# Designing a minibinder for 4a-hydroxytetrahydrobiopterin dehydratase

The target is a bacterial 4a-hydroxytetrahydrobiopterin dehydratase. Its site combines a helical surface, a strand and a loop residue.

Target sequence: MIDRVLPWPPTADNKGITKEFIFENFDVAWAFMNEVAKIANQLDHHPDWSNVYNKVNITLSTHDEGKVTEKDTELALNIDLIEAKFKS

Starting binder, 73 residues: GEILRFVAVLDGRRFRVRAVRPASARPDARPEYASIIADDGDSYTLNVAMLDRNGRYTAHMVRVPKADVREIR

Here is the predicted structure of the unmutated complex.
């Protein structure tokens, strides 16, 4: 593994990375999730996520590896860039 | 699986959709919002916001044959 700084905190089992995103309302959170879905499709790597109104919890892991890989960190960096477009 | 019927949006246009409930969705969750996010040729990829009985939304990506998608006028 290339020496790396994780873009998000690790999960408790160290098999993933996770981040909570908080937006002004559901409409903004929904738009954010749609943009994430587009990037996830392009990278063929999909998050495990949940949403409650304005909050989105995203966990990224590489299930067939049982650990965090570059697929996870690449997607996380793209999601952070997307978040920047929607944060006020 | 259960067949869900809901409305999806593409660029302000509304579409009636028939889709199998995603395996990832809770059985009590109902579709509230949906967007068409990709055109796959013979199908669309949708993102569907499902609302459960606890007031929680979860998003699910589903692929739906175009035959099961009809624009609402």
């Amino acid at each position: 593994m290339i020496d790396r700084v994780l873009p998000w905190p690790p999960t408790a089992d160290n098999k993933g990375i996770t981040k909570e995103f908080i937006f002004e309302n559901f409409d903004v959170a929904w738009a954010f999730m749609n943009e994430v879905a587009k990037i996830a499709n392009q990278l063929d790597h999909h998050p495990d996520w949940s949403n409650v109104y304005n909050k989105v919890n995203i966990t990224l892991s590489t299930h067939d590896e049982g650990k965090v890989t570059e697929k996870d960190t690449e997607l996380a960096l793209n999601i952070d860039l997307i978040e920047a477009k929607f944060k006020s | 699986g259960e067949i869900l019927r809901f409305v999806a949006v593409l660029d302000g246009r509304r579409f009636r959709v028939r889709a199998v409930r995603p395996a990832s969705a809770r059985p009590d969750a109902r579709p509230e919002y949906a967007s068409i996010i990709a055109d796959d040729g013979d199908s669309y990829t949708l993102n569907v916001a499902m609302l459960d009985r606890n007031g929680r939304y979860t998003a699910h990506m589903v692929r739906v044959p175009k035959a099961d998608v009809r624009e609402i006028r």

The target's helical surface runs from Phe26 to Asn41, His46 lies in the loop, and the strand includes Trp49 to Val52. All structures and binding outcomes here are computed predictions, not measurements. Each trial mutates the best binder so far, called the parent sequence, and is compared with it.

## Trial 1: leucine in place of Asn47

Q: What does a nonpolar side chain do here on strand 4?

A: It is predicted to strengthen binding. Asparagine touches target Trp30 and hydrogen-bonds to Asn34. Leucine gives up that bond but nestles among Trp30, Met33, Asn34, Ala37 and Trp49, probably suiting this largely hydrophobic patch better. Leu47 joins the parent sequence.

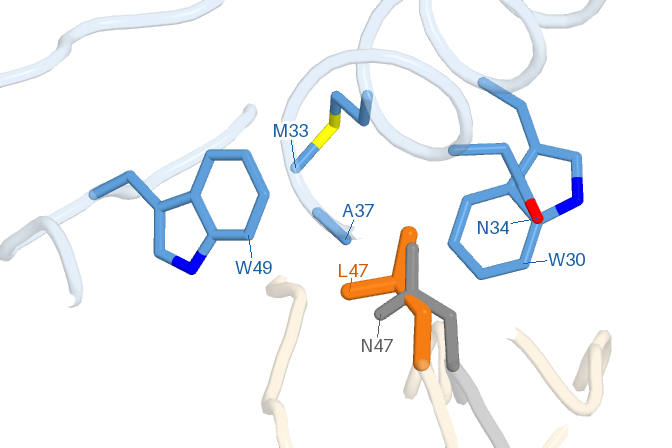
Leucine (orange) in place of Asn47 (gray), with target Trp30, Met33, Asn34, Ala37 and Trp49 (blue). These views use one predicted model apiece and draw its polar contacts as dashes; the text goes by what most predictions agree on, which may be fewer bonds.

## Trial 2: methionine in place of Phe6, asparagine in place of Asp40

Q: Do these mutations, in strand 1 and a loop, matter?

A: Predicted binding is essentially unchanged, so the parent sequence stays. Before and after, position 6 makes no lasting contact and position 40 only grazes target Asn41.

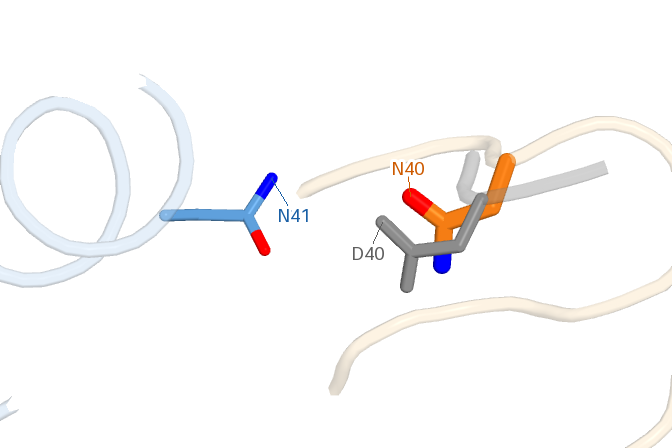
Asparagine in place of Asp40, with target Asn41.

## Trial 3: tyrosine in place of Leu47

Q: How does an aromatic ring fare here?

A: Computed binding drops sharply. The binder cannot be placed reliably, perhaps because tyrosine is too bulky for the space leucine fills.

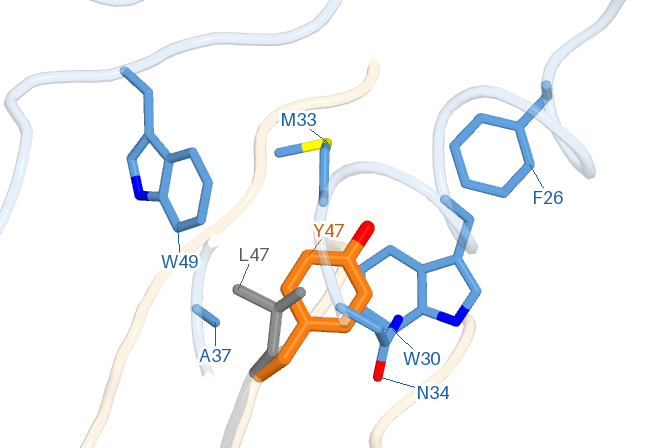
Tyrosine in place of Leu47, overlaid on the parent's pose, with target Trp30 and Trp49.

## Trial 4: phenylalanine in place of Val48

Q: What about a ring one position along?

A: Predicted binding is weaker. Either residue only brushes target Trp30, and binder Arg56 gains contact with target Val52, so the contacts do not explain the decline.

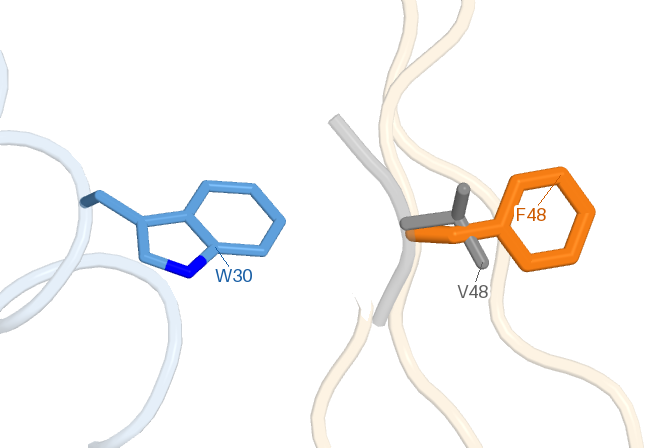
Phenylalanine in place of Val48, with target Trp30.

## Trial 5: aspartate in place of Ile37, methionine in place of Val48

Q: What follows from changing strands 3 and 4 together?

A: The pair is expected to hurt badly, and no dependable complex emerges. Ile37 lies against target Ala37 and Lys38, where burying a charge may be costly. Val48 is peripheral, but its mutation could contribute.

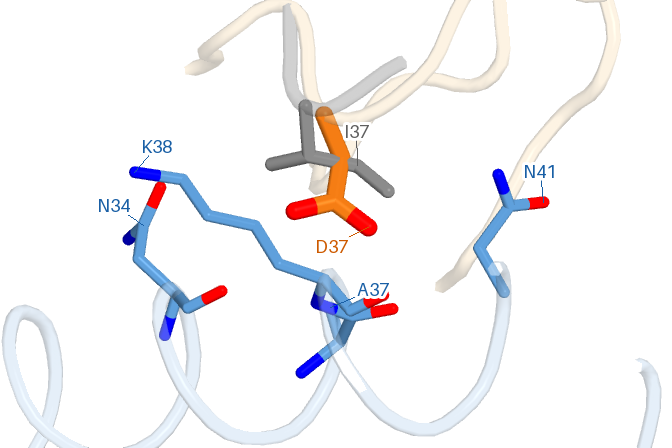
Aspartate in place of Ile37, overlaid on the parent's pose, with target Ala37 and Lys38.

## Trial 6: tyrosine in place of Phe15, methionine in place of Ala59

Q: How do larger residues on strands 2 and 5 fare?

A: Computed binding goes up greatly. Ala59 scarcely reaches target Met33 and Trp49, whereas methionine rests against both and Asn51, with a hydrogen bond joining its backbone to that of Trp49. Binder Arg56 gains contact with target Val52, while binder Met61 loses target Trp49.

Position 15 has no stable contact either way, so methionine filling nonpolar space is the likelier cause, though it is not tested alone. Both mutations enter the parent sequence.

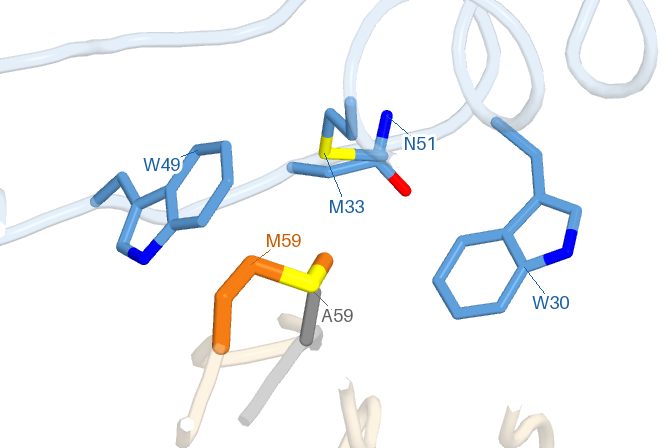
Methionine in place of Ala59, with target Met33, Trp49 and Asn51.

## Trial 7: tyrosine in place of Leu47, glutamine in place of Tyr57

Q: What if strand 4 gains a ring and strand 5 loses one?

A: Predicted binding is far weaker, with no trustworthy pose. Tyrosine may again crowd position 47. Tyr57 touches target Asn51 and pairs with its backbone, so replacing it could also matter.

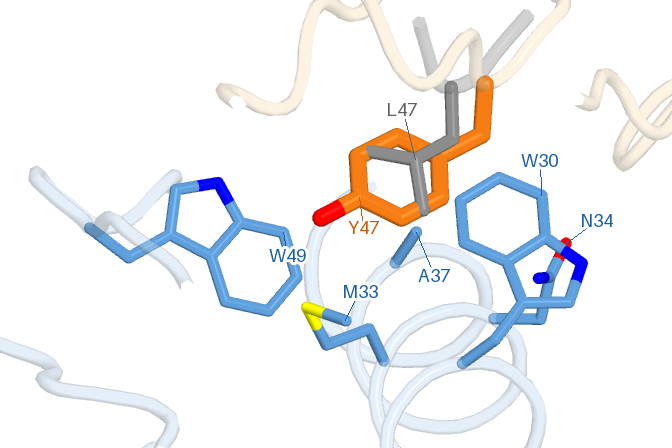
Tyrosine in place of Leu47, with target Trp30, Met33 and Trp49.

## Trial 8: histidine in place of Ser35, serine in place of Leu47

Q: What comes of enlarging one side chain and shrinking another?

A: This is computed to be highly unfavorable, leaving the binder's placement uncertain. Serine probably cannot replace leucine's nonpolar contacts, and histidine may disrupt the hydrogen bond from Ser35, on strand 3, to target Asn34.

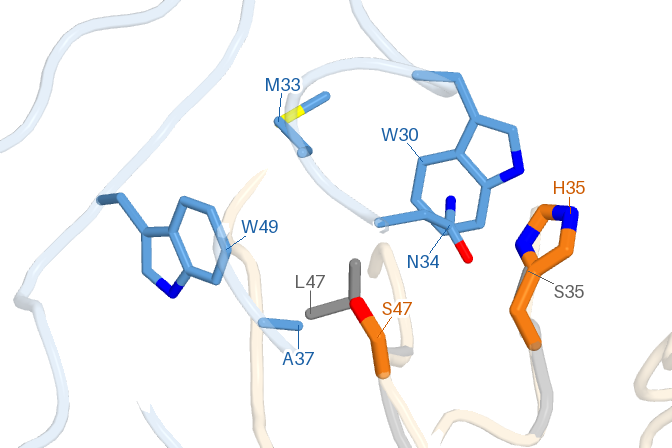
Histidine in place of Ser35 and serine in place of Leu47, overlaid on the parent's pose, with target Trp30 and Asn34.

## Trial 9: serine in place of Arg56

Q: Does removing this charge from strand 5 matter?

A: Computed binding holds about level. Arginine hydrogen-bonds to target Ser50 and leans on it and Val52, while serine merely skims Asn51 and Val52. Arginine's contacts appear dispensable, though the parent sequence keeps it.

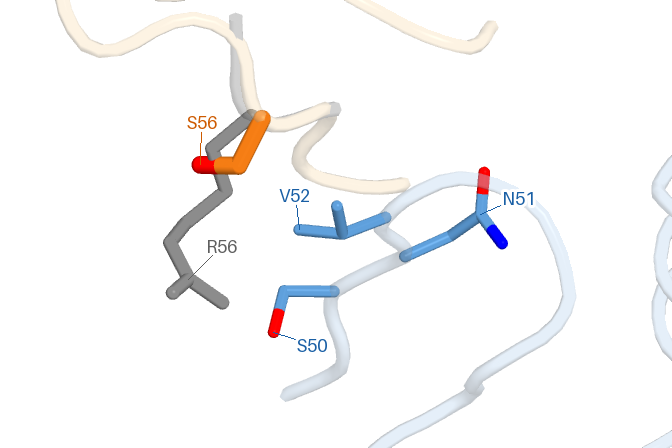
Serine in place of Arg56, with target Ser50, Asn51 and Val52.

## Trial 10: valine in place of Ala34, phenylalanine in place of Leu47

Q: What does extra hydrophobic bulk on strands 3 and 4 do?

A: It is predicted to weaken binding greatly. Phenylalanine meets the same target residues as leucine, and binder position 34 still only grazes target Trp30. Crowding is plausible, but the contacts reveal no cause.

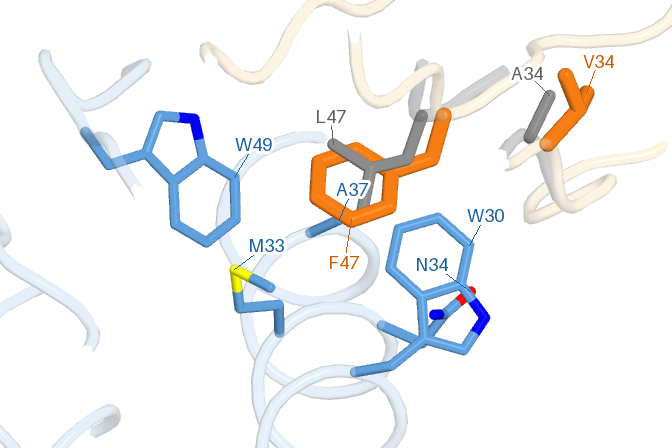
Valine in place of Ala34 and phenylalanine in place of Leu47, with target Trp30 and Trp49.

## Trial 11: valine in place of Leu47

Q: How does a smaller hydrophobic residue compare?

A: Computed binding goes down. Valine retains target Ala37 and Trp49 but loses Trp30, Met33 and Asn34, apparently being too short to span the patch.

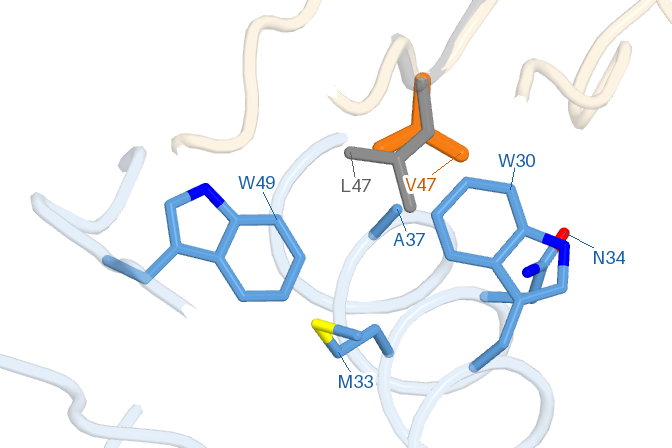
Valine in place of Leu47, with target Trp30, Ala37 and Trp49.

## Trial 12: tyrosine in place of Leu47

Q: How does this mutation fare alone in the current parent sequence?

A: Predicted binding is again much weaker, without a reliable pose. Tyrosine therefore suffices for a loss like that in trial 7, even with binder Tyr57 intact.

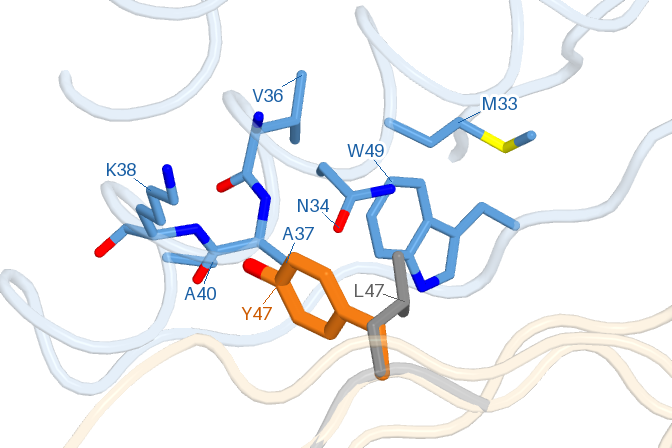
Tyrosine in place of Leu47, overlaid on the parent's pose, with target Met33, Ala37 and Trp49.

## Trial 13: serine in place of both Thr58 and Ala67

Q: What do serines in strand 5 and a loop bring?

A: They are expected to hurt. Position 58 still lightly touches target Trp49 and Ser50, position 67 has no steady partner, and binder Tyr57 gains contact with target Phe26. None of this explains the loss.

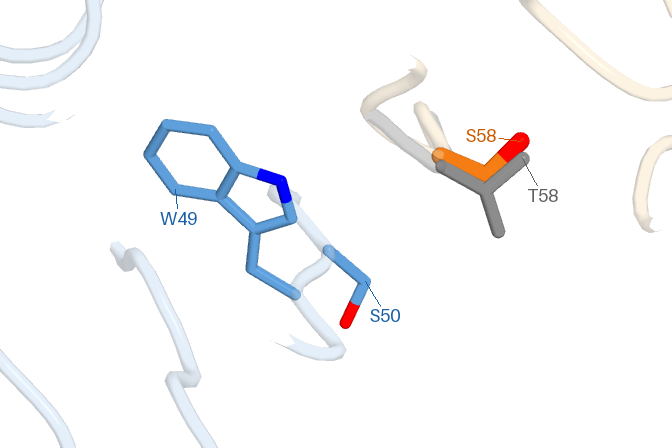
Serine in place of Thr58, with target Trp49 and Ser50.

## Trial 14: asparagine in place of Leu47

Q: What happens when the starting residue returns?

A: Computed binding falls steeply. Asparagine hydrogen-bonds to target Asn34 and touches Ala37, but loses Trp30, Met33 and Trp49. Even with another new hydrogen bond, from binder Arg63 to target Asn41, polar contacts seem a poor substitute for leucine's fit.

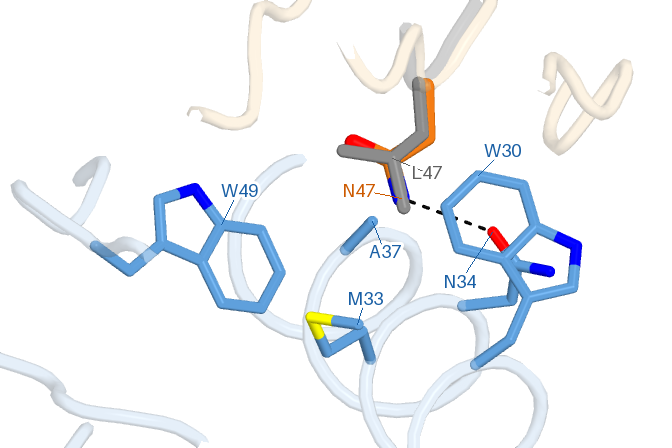
Asparagine in place of Leu47, with target Asn34, Ala37 and Trp49.

## Trial 15: glutamine in place of Arg56

Q: How does a neutral amide compare with arginine?

A: It is computed to be unfavorable. Glutamine stays against target Ser50 and Val52 without the hydrogen bond. Serine loses that bond at no evident cost, so the contacts leave this result unexplained.

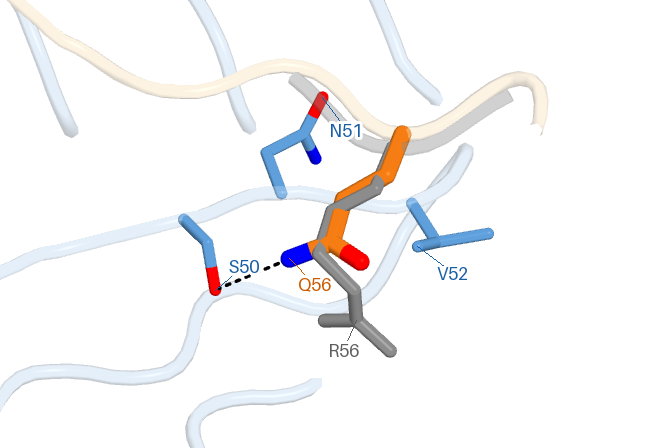
Glutamine in place of Arg56, with target Ser50 and Val52.

## Trial 16: asparagine in place of Ile37, threonine in place of Met61

Q: What does added polarity on strands 3 and 5 do?

A: Predicted binding is far weaker. Ile37 covers target Ala37, Lys38 and Asn41, but asparagine keeps only Lys38. Met61 meets target Ala37, Asn41 and His46, but threonine just brushes Asn41 and His46. Uncovering Ala37 may be the cost, with neither mutation singled out.

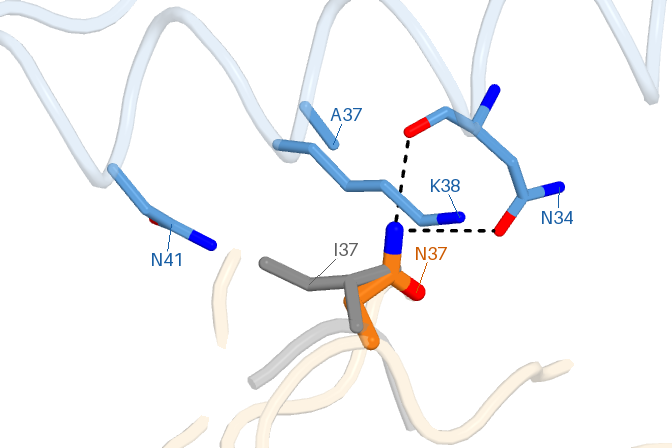
Asparagine in place of Ile37, with target Ala37, Lys38 and Asn41.

## Trial 17: aspartate in place of Tyr33, phenylalanine in place of Met61

Q: What if strand 3 loses a ring and strand 5 gains one?

A: Computed binding goes down. Aspartate still meets target Phe26 and Trp30, though a charge probably suits those rings less well. Phenylalanine trades target Asn41 for Pro47 and Trp49. Binder Tyr57 gains target Phe26, and binder Met59 loses its backbone bond to target Trp49. Either mutation could be responsible.

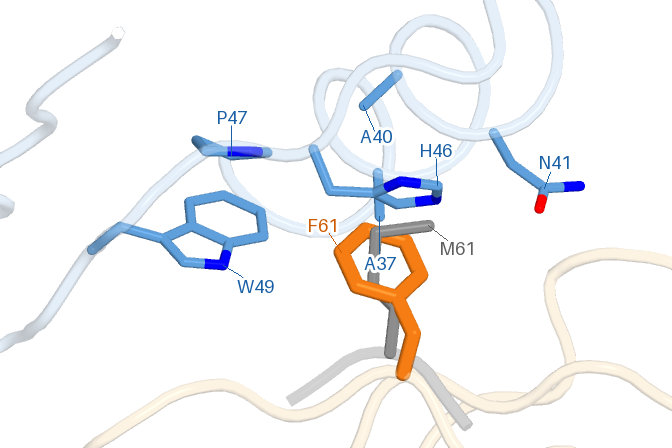
Phenylalanine in place of Met61, with target His46, Pro47 and Trp49.

## Trial 18: phenylalanine in place of Met61, asparagine in place of Asp68

Q: How does the same ring fare alongside a loop mutation?

A: Predicted binding is about the same, and the parent sequence stays. Phenylalanine again meets target Ala37, His46, Pro47 and Trp49, while position 68 has no lasting contact. This points toward aspartate as the liability in trial 17, without proving it.

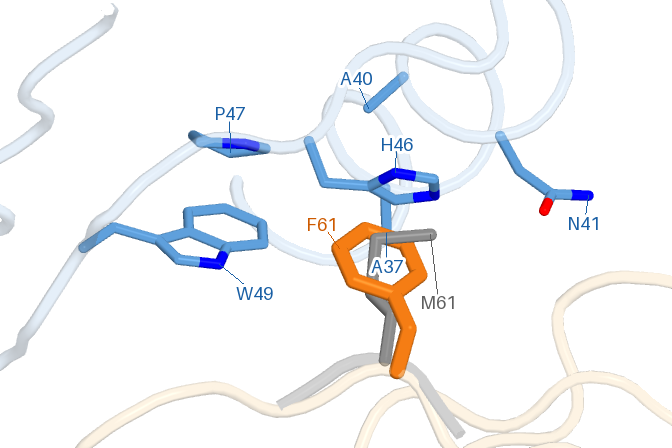
Phenylalanine in place of Met61, with target Ala37, His46 and Trp49.

## Trial 19: tyrosine in place of Arg56

Q: What does an aromatic residue do here?

A: It is predicted to weaken binding. Tyrosine keeps target Val52 but loses Ser50. Serine also loses Ser50, so that alone is no explanation.

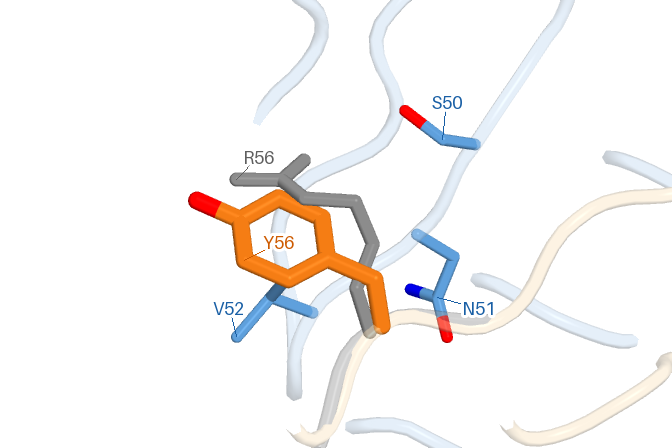
Tyrosine in place of Arg56, with target Ser50 and Val52.

## What the predictions favor

The best design carries leucine in place of Asn47, tyrosine in place of Phe15 and methionine in place of Ala59. Its modelled interface is confident, and its predicted binding is far stronger than at the start.

Final sequence: GEILRFVAVLDGRRYRVRAVRPASARPDARPEYASIIADDGDSYTLLVAMLDRNGRYTMHMVRVPKADVREIR

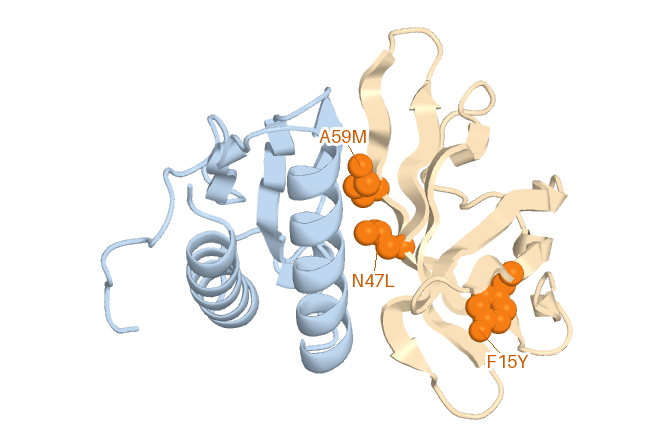
The final complex, with the target pale blue, the binder pale orange and mutated side chains as orange spheres.

The predictions favor well-fitted nonpolar side chains over target Trp30, Met33, Ala37 and Trp49. Binder position 47 is the clearest case, where leucine outperforms every shorter, polar or aromatic alternative tried. Paired mutations also suggest a long nonpolar residue at position 59, isoleucine at 37, methionine or phenylalanine at 61, and a ring at 33.

Around this core, binder Ser35 hydrogen-bonds to target Asn34, and the backbones of binder Tyr57 and Met59 pair with target Asn51 and Trp49. Binder position 56 accepts arginine or serine better than glutamine or tyrosine. Above all, the predictions favor keeping Leu47 and avoiding polar or charged replacements in the hydrophobic core around it.